# Shaping a minibinder for a Flavobacterium IPExxxVDY family protein

The target, an IPExxxVDY family protein from Flavobacterium: MAVFKLQLEEFSTTNFELIAIHTSLEVTKLAFVFNKNLNTKFRFFDVIDKNEKKKSSSFDRYVFDDHERDMTWNLLENKSSVNTVNSDDFLMMQFNQIMYLVPEFKQADFILKIDSENKSIDHKSIVNEIKKIKYVSMTYVLDTKKIKTKSNLIF

The starting design, a 90-residue minibinder: GREALVRLLTRMLELLVVPPSEEGFLRAAREAAEEFRREDPELFASEEFDEIFEAARERIEEARKGSEEEWREAKRRAARAILNALVELG

Co-folded model of the target and the binder:
């Protein structure tokens, strides 16, 4: 309880921005395109596992430690196919179900989380640079106050 | 040299994340590697490079014998590794 509460307080008080990205690109290709066009160095780091009873899914996480701007960038899948555990729920197996990392923003294909301990984040400049990428159909800042599943964004 | 390897890895990444026919993927990747080997023979000339490439191919082919989901996962893992290698190359 104390650790979970402390983590939620960090989420509420830490300086971060969330940016939605709409694209048909696969996440690894998106990371590559970001590295090429934004001079970032996103690397695959790990997956975020989400388990809900008989359903599970994993969401890729790509990390860029931006030492020049003193920020950490996390590029996250927001949509992933459900893995049913060979379960009694055959209805789940017949539907192509999707789990969401942040269900409040189901329309976003990917979420870019940018953290800074010491500085305000110039999210408008970042969104404007992402908009220049022709493979990105839409990008915008998300209202973090609407998120109920905040524990999925603590790594 | 280094630029030829980056082009090869970029091409391989594109083949992994764009869904070609399964029959065509490994053939296209080998053809791309042979093309870049002619451009930079020193970088790609070693038996060690061929052994690494063939070992990766064999693992991907073995995963392809499994379920469609196992095949997609093997491609995802390969794409992640190639991305990270491109970052290391710089």
């Amino acid at each position: 309880m104390a650790v979970f509460k402390l983590q939620l307080e960090e989420f509420s008080t830490t300086n971060f921005e969330l940016i939605a990205i709409h694209t048909s690109l696969e996440v690894t290709k998106l990371a590559f395109v970001f590295n090429k066009n934004l001079n970032t160095k996103f690397r695959f780091f790990d997956v975020i596992d989400k388990n809900e009873k008989k359903k599970s899914s994993s969401f890729d996480r790509y990390v860029f430690d931006d030492h020049e701007r003193d920020m950490t960038w996390n590029l996250l899948e927001n949509k992933s196919s459900v893995n049913t555990v060979n379960s009694d729920d055959f209805l789940m197996m017949q539907f192509n179900q999707i789990m969401y990392l942040v269900p409040e923003f189901k329309q976003a294909d990917f979420i870019l989380k940018i953290d800074s301990e010491n500085k305000s984040i110039d999210h408008k400049s970042i969104v404007n640079e992402i908009k220049k990428i022709k493979y990105v159909s839409m990008t915008y800042v998300l209202d973090t106050k609407k998120i109920k599943t905040k524990s999925n964004l603590i790594f | 040299g280094r630029e030829a390897l980056v082009r090869l890895l970029t091409r391989m990444l594109e083949l992994l994340v764009v869904p070609p026919s399964e029959e065509g993927f490994l053939r296209a990747a080998r053809e791309a590697a042979e093309e870049f080997r002619r451009e930079d023979p020193e970088l790609f000339a070693s038996e060690e490079f061929d052994e690494i490439f063939e070992a990766a191919r064999e693992r991907i082919e073995e995963a392809r014998k499994g379920s469609e989901e196992e095949w997609r996962e093997a491609k995802r893992r390969a794409a992640r590794a190639i991305l990270n290698a491109l970052v290391e190359l710089g």

The target site has a helical part, carrying Thr28, Lys29, Ala31 and Phe32, and a strand part, carrying Arg43, Phe44, Asp60, Tyr62 and Glu77. Loops add residues such as Glu26 and Lys41. The binder meets this mix of aromatic and charged groups with helices 1 and 5.

All structures and binding effects here are computed, and none is measured. Every substitution is in the binder, and each candidate is built from and compared with the running best, initially the starting design.

## 1. Positions 17, 84 and 87

Q: Val17 rests against target Glu26 and Lys29, and Val87 against target Lys41 and Arg43. Asn84 contacts target Arg43 and Phe44, hydrogen bonding to the latter's backbone. What follows from Val17 to Lys, Asn84 to Met and Val87 to Glu?

A: The predicted effect is strongly negative, and no reliable pose emerges. Methionine cannot reproduce asparagine's hydrogen bond, and lysine may repel target Lys29, though neither cause is isolated.

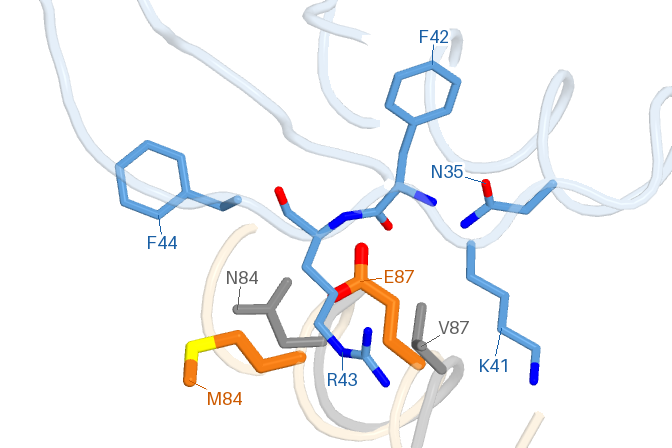
Val87 to Glu and Asn84 to Met on the earlier pose near target Lys41, Arg43 and Phe44, with old side chains gray, new ones orange and target residues blue. These views use one predicted model apiece and draw its polar contacts as dashes; only those that persist from model to model count as bonds in the text.

## 2. Positions 14, 17 and 80

Q: Glu14 forms a salt bridge with target Lys29, which Val17 also touches. Arg80 lies against target Phe44 and pairs with Asp60. How do Glu14 to Trp, Val17 to Tyr and Arg80 to Tyr fare?

A: They have a large negative predicted effect, leaving the binder's placement uncertain. The rings remove complementary charges and may crowd the interface.

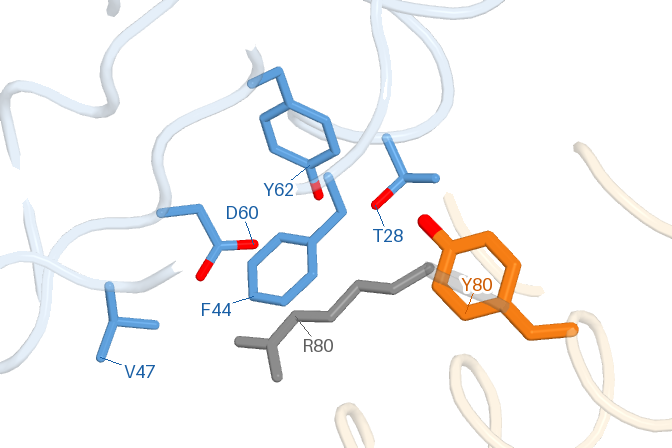
Arg80 to Tyr on the earlier pose, near target Phe44 and Asp60.

## 3. Positions 13, 83 and 88

Q: Leu13 touches target Phe32, Leu83 nestles among target Thr28, Ala31, Phe32 and Tyr62, and Glu88 pairs with target Arg43. What about Leu13 to His, Leu83 to Arg and Glu88 to Lys?

A: The prediction is sharply negative, without a dependable pose. Burying polar groups is probably costly, and Lys88 may repel target Arg43.

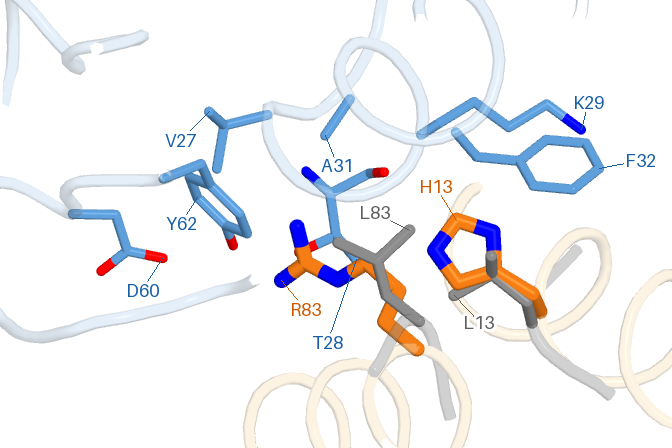
Leu83 to Arg and Leu13 to His on the earlier pose, around target Phe32.

## 4. Positions 76 and 88

Q: Arg76 only grazes target Glu26, while Glu88 bridges to target Arg43. What comes of Arg76 to His and Glu88 to Val?

A: A strongly negative effect is predicted, and the binder cannot be placed with confidence. Losing charge complementarity along helix 5 is a plausible reason.

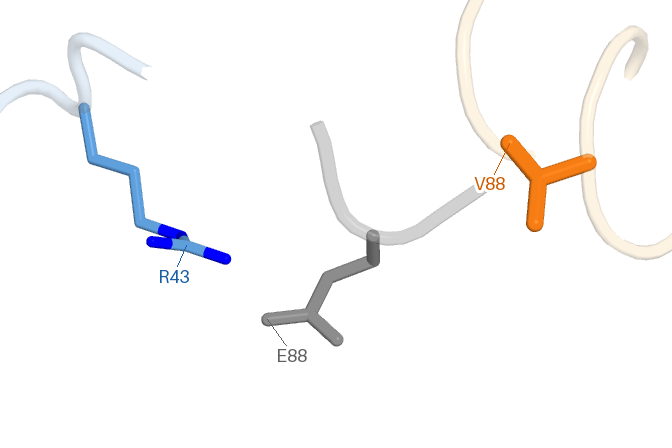
Glu88 to Val on the earlier pose, beside target Arg43.

## 5. Positions 14 and 18

Q: Glu14 pairs with target Lys29, and Val18, in a loop, has no lasting target contact. What do Glu14 to Asn and Val18 to Thr do?

A: The predicted effect is positive, and this candidate becomes the running best. Asn14 hydrogen bonds to target Lys29, Thr18 finds no steady partner, and binder Arg76 gains salt bridges to target Asp60 and Glu77. These bridges may explain the gain, but neither substitution can be credited alone.

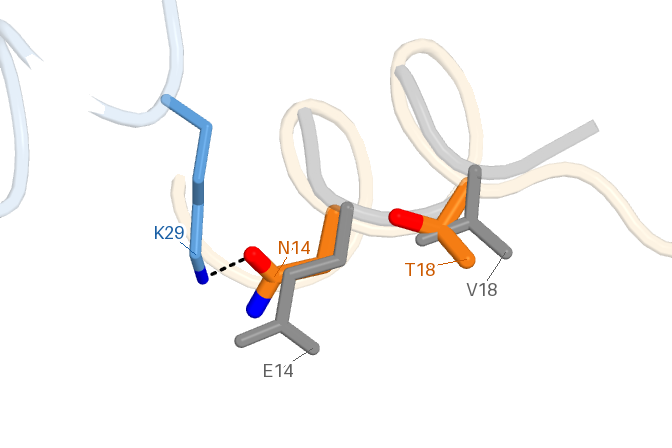
Glu14 to Asn and Val18 to Thr, with target Lys29.

## 6. Positions 14, 80 and 86

Q: Asn14 bonds to target Lys29, Arg80 engages target Phe44 and Asp60, and Leu86 leans on target Phe32. Where do Asn14 to Ser, Arg80 to Ala and Leu86 to Ile lead?

A: To a negative predicted effect. Ser14 loses the hydrogen bond, Ala80 keeps only target Phe44, and Ile86 scarcely reaches target Phe32. Binder Arg77 steps in at target Phe44 and Asp60, apparently without making up the losses.

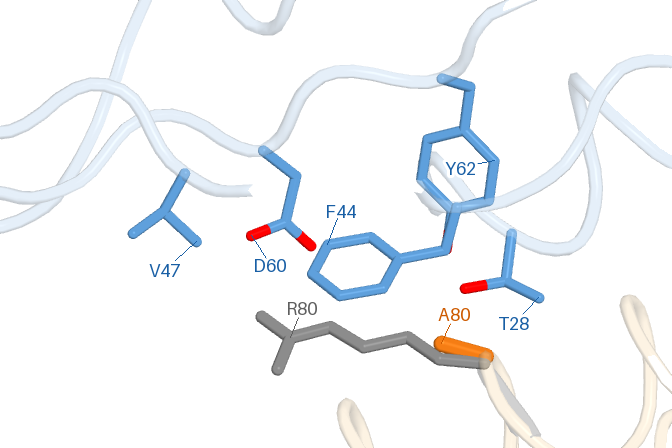
Arg80 to Ala, near target Phe44 and Asp60.

## 7. Positions 13 and 80

Q: With Leu13 on target Phe32 and Arg80 at target Phe44 and Asp60, what results from Leu13 to Tyr and Arg80 to Asn?

A: The computed effect is negative. Tyr13 contacts target Lys29 and Phe32 and hydrogen bonds to the target backbone, while Asn80 bonds to target Tyr62. These additions probably fail to repay the loss of Arg80's salt bridge, Asn14's hydrogen bond and some packing by Val17 and Leu83.

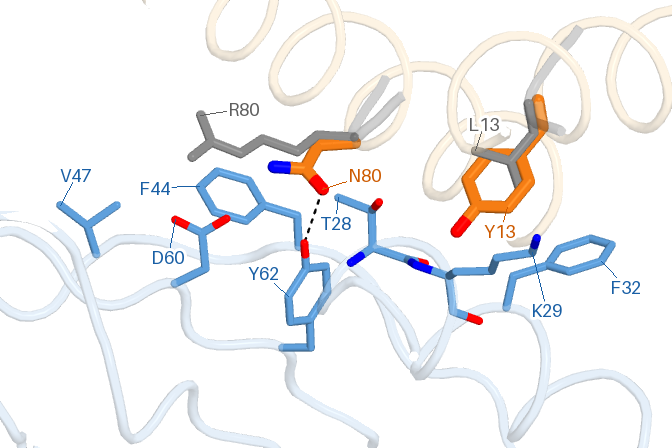
Arg80 to Asn and Leu13 to Tyr, with target Lys29, Phe32 and Tyr62.

## 8. Positions 76, 79 and 83

Q: Arg76 bridges to target Asp60 and Glu77, Ala79 touches target Thr28, and Leu83 sits between target Phe32 and Tyr62. How do Arg76 to His, Ala79 to His and Leu83 to Tyr compare?

A: Their predicted effect is strongly negative. Tyr83 adds hydrogen bonds to target Asn35 and the Phe42 backbone, but His76 disengages and His79 only brushes target Thr28. Binder Thr10, Leu13 and Asn14 also lose their contacts, suggesting that the added bulk pushes helix 1 away.

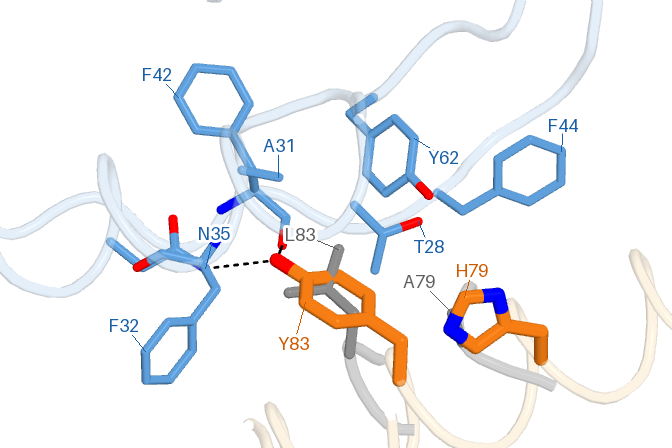
Leu83 to Tyr and Ala79 to His, near target Thr28, Phe32 and Asn35.

## 9. Positions 17, 76 and 79

Q: Val17 meets target Glu26 and Lys29, Arg76 pairs with target Asp60 and Glu77, and Ala79 abuts target Thr28. What happens with Val17 to Ile, Arg76 to Glu and Ala79 to Arg?

A: The prediction is negative, and the pose changes. Arg79 pairs with target Asp60, while Ile17 and Glu76 hold no steady contact. The target's acidic patch may repel Glu76.

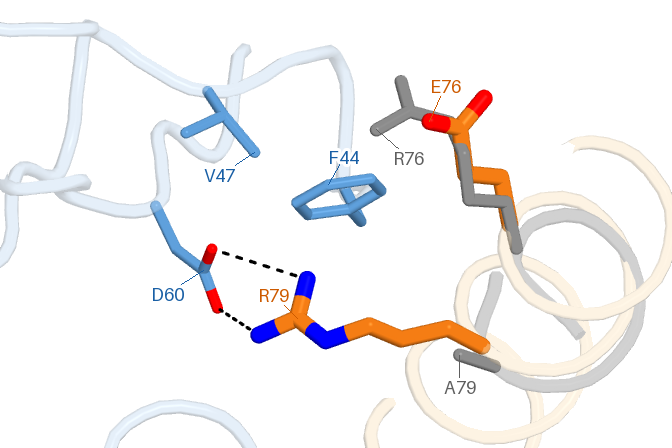
Ala79 to Arg and Arg76 to Glu near target Asp60, with the old binder laid onto the new pose.

## 10. Positions 13 and 86

Q: Leu13 and Leu86 reach target Phe32 from different helices. What is the effect of Leu13 to Val and Leu86 to Val?

A: It is predicted to be strongly negative, with no trustworthy pose. Valine is hydrophobic too, but it is shorter and less suited to helices, so it may fail to cover the ring.

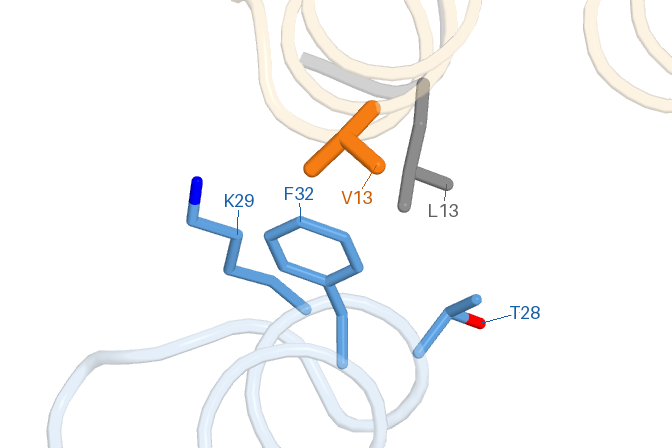
Leu13 to Val on the earlier pose, near target Phe32.

## 11. Positions 14, 17 and 86

Q: Asn14 and Val17 both contact target Lys29, and Leu86 contacts target Phe32. What do Asn14 to Thr, Val17 to Ile and Leu86 to Arg bring?

A: They bring a large negative predicted effect and an unresolved pose. A charge against target Phe32 is a likely problem, although the helix 1 substitutions may contribute.

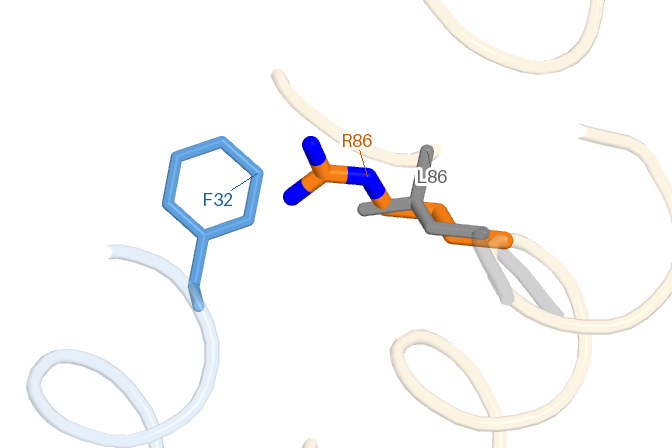
Leu86 to Arg on the earlier pose, beside target Phe32.

## 12. Positions 13 and 80

Q: Leu13 lies on target Phe32, and Arg80 spans target Phe44 and Asp60. How does the design respond to Leu13 to Phe and Arg80 to Ile?

A: The modelled effect is sharply negative, and no convincing pose appears. Isoleucine cannot form a salt bridge, and phenylalanine may fit poorly in leucine's space.

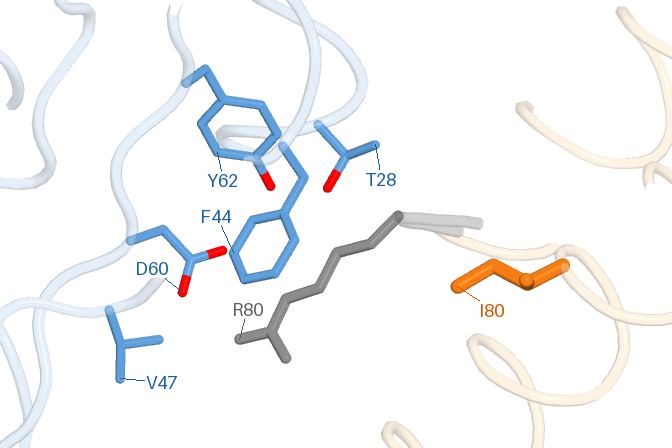
Arg80 to Ile on the earlier pose, near target Phe44 and Asp60.

## 13. Positions 86 and 88

Q: Leu86 touches target Phe32, and Glu88 pairs with target Arg43. What about Leu86 to Ala and Glu88 to Met?

A: This candidate's predicted effect is strongly negative, and its placement is doubtful. Removing both packing and a charge pair probably loosens the end of helix 5.

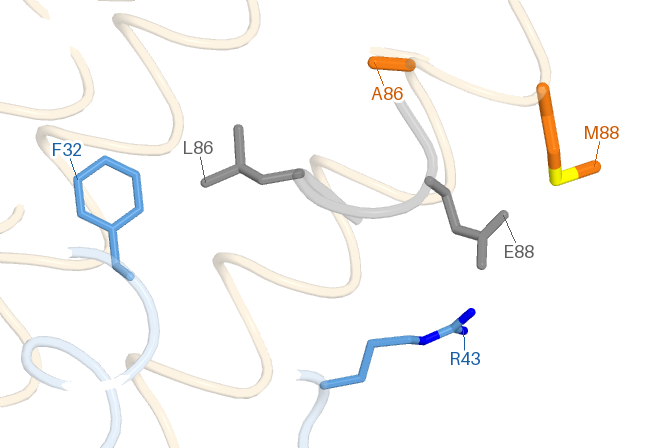
Glu88 to Met and Leu86 to Ala on the earlier pose, with target Phe32 and Arg43.

## 14. Positions 14, 83 and 88

Q: Asn14 bonds to target Lys29, Leu83 fills the space by target Ala31 and Phe32, and Glu88 bridges to target Arg43. What follows Asn14 to Ile, Leu83 to Asn and Glu88 to Ile?

A: A large negative effect is computed. Ile14 reaches target Phe32 and binder Asn83 bonds to the backbone of target Phe42, but Ile88 has no partner, and Leu86 and Val87 lose packing. The new contacts seem poor compensation for the leucine and the salt bridge.

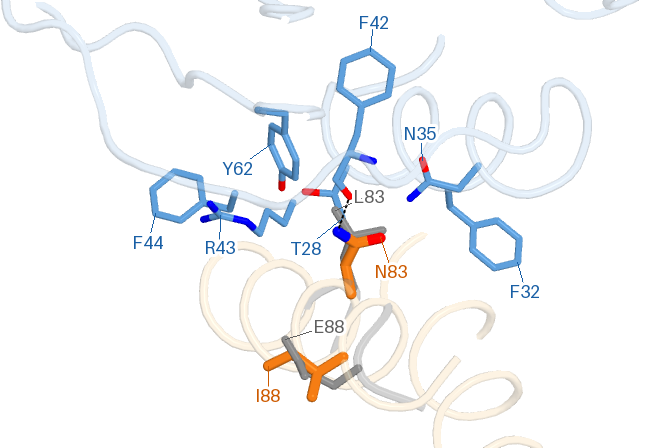
Leu83 to Asn and Glu88 to Ile, near target Phe32, Phe42 and Arg43.

## 15. Positions 10 and 83

Q: Thr10 touches target Phe32, as does Leu83, which also meets target Thr28, Ala31 and Tyr62. How do Thr10 to Met and Leu83 to Met fare?

A: The predicted effect is negative. Both methionines keep the same partners, so the contacts do not explain it. Ordering these flexible side chains may carry a cost.

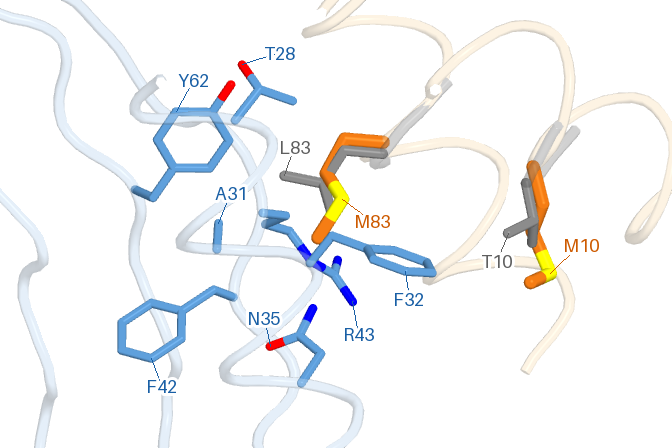
Leu83 to Met and Thr10 to Met, around target Phe32 and Tyr62.

## 16. Positions 84 and 88

Q: Asn84 bonds to the backbone of target Phe44 and rests on target Arg43, Glu88's partner. What comes of Asn84 to Gly and Glu88 to Ile?

A: The prediction is strongly negative, with no settled pose. Neither replacement can make these polar links to the strand, and glycine may weaken the helix.

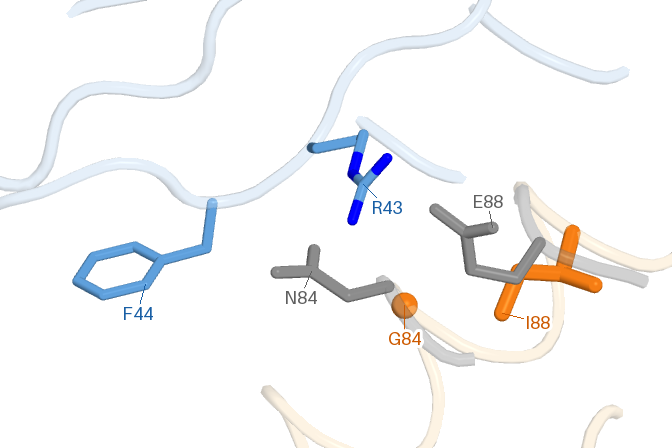
Glu88 to Ile and Asn84 to Gly on the earlier pose, beside target Arg43 and Phe44.

## 17. Positions 59, 65 and 90

Q: Arg59 in helix 4 and the loop residues Lys65 and Gly90 have no steady target contact. What do Arg59 to Glu, Lys65 to Gly and Gly90 to Ser do?

A: Their predicted effect is positive, and all three join the running best. Ser90 merely grazes target Lys41 and the others stay uninvolved, so contacts offer little explanation. The binder's overall charge or loop conformation might matter.

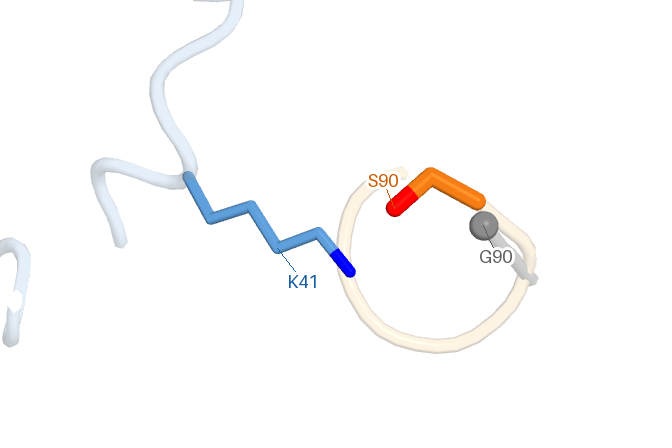
Gly90 to Ser, near target Lys41.

## 18. Positions 4, 5 and 73

Q: Ala4 and Leu5 in helix 1 and Glu73 in helix 5 lack lasting target contacts. What results from Ala4 to Met, Leu5 to Met and Glu73 to Arg?

A: A positive predicted effect makes this the running best. Arg73 hydrogen bonds to target Asn83, while the methionines find no steady target partner. Arginine's reach may extend the interface, though its contribution is not isolated.

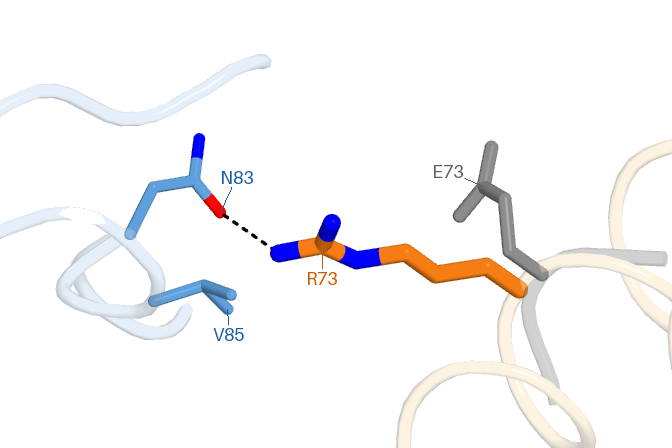
Glu73 to Arg, with target Asn83 and Val85.

## The resulting design

Candidate 18 is the overall best, with a large positive predicted effect relative to the start and a confidently modelled interface. It carries the substitutions of candidates 5, 17 and 18.

Its sequence: GREMMVRLLTRMLNLLVTPPSEEGFLRAAREAAEEFRREDPELFASEEFDEIFEAAREEIEEARGGSEEEWRRAKRRAARAILNALVELS

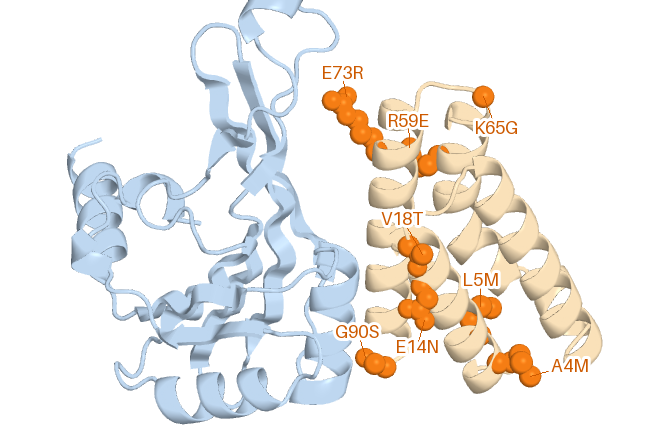
The whole final complex, with the target pale blue, the binder pale orange and side chains that differ from the start as orange spheres.

## What this target wants

The predictions favor a hydrophobic center around target Phe32, built from binder Leu13, Leu83 and Leu86 with Thr10 alongside. Compact Val17 and Ala79 cover neighboring target Glu26, Thr28 and Lys29.

Around that center, they favor matched polar groups. Binder Arg76 and Arg80 serve target Asp60, with Arg76 also reaching target Glu26 and Glu77 and Arg80 lying on target Phe44. Binder Asn14 hydrogen bonds to target Lys29, Asn84 to the backbone of target Phe44, and Arg73 to target Asn83. Binder Val87 covers target Lys41 and Arg43. Glu88 seems worth keeping, since every candidate replacing it is predicted to do far worse, although its salt bridge is not among the final contacts.

The predictions disfavor shortening, enlarging or adding polarity to the central leucines, and removing the arginines that face the acidic patch, even when new hydrogen bonds appear in exchange. Because the substitutions come in groups, these preferences for individual positions remain inferences.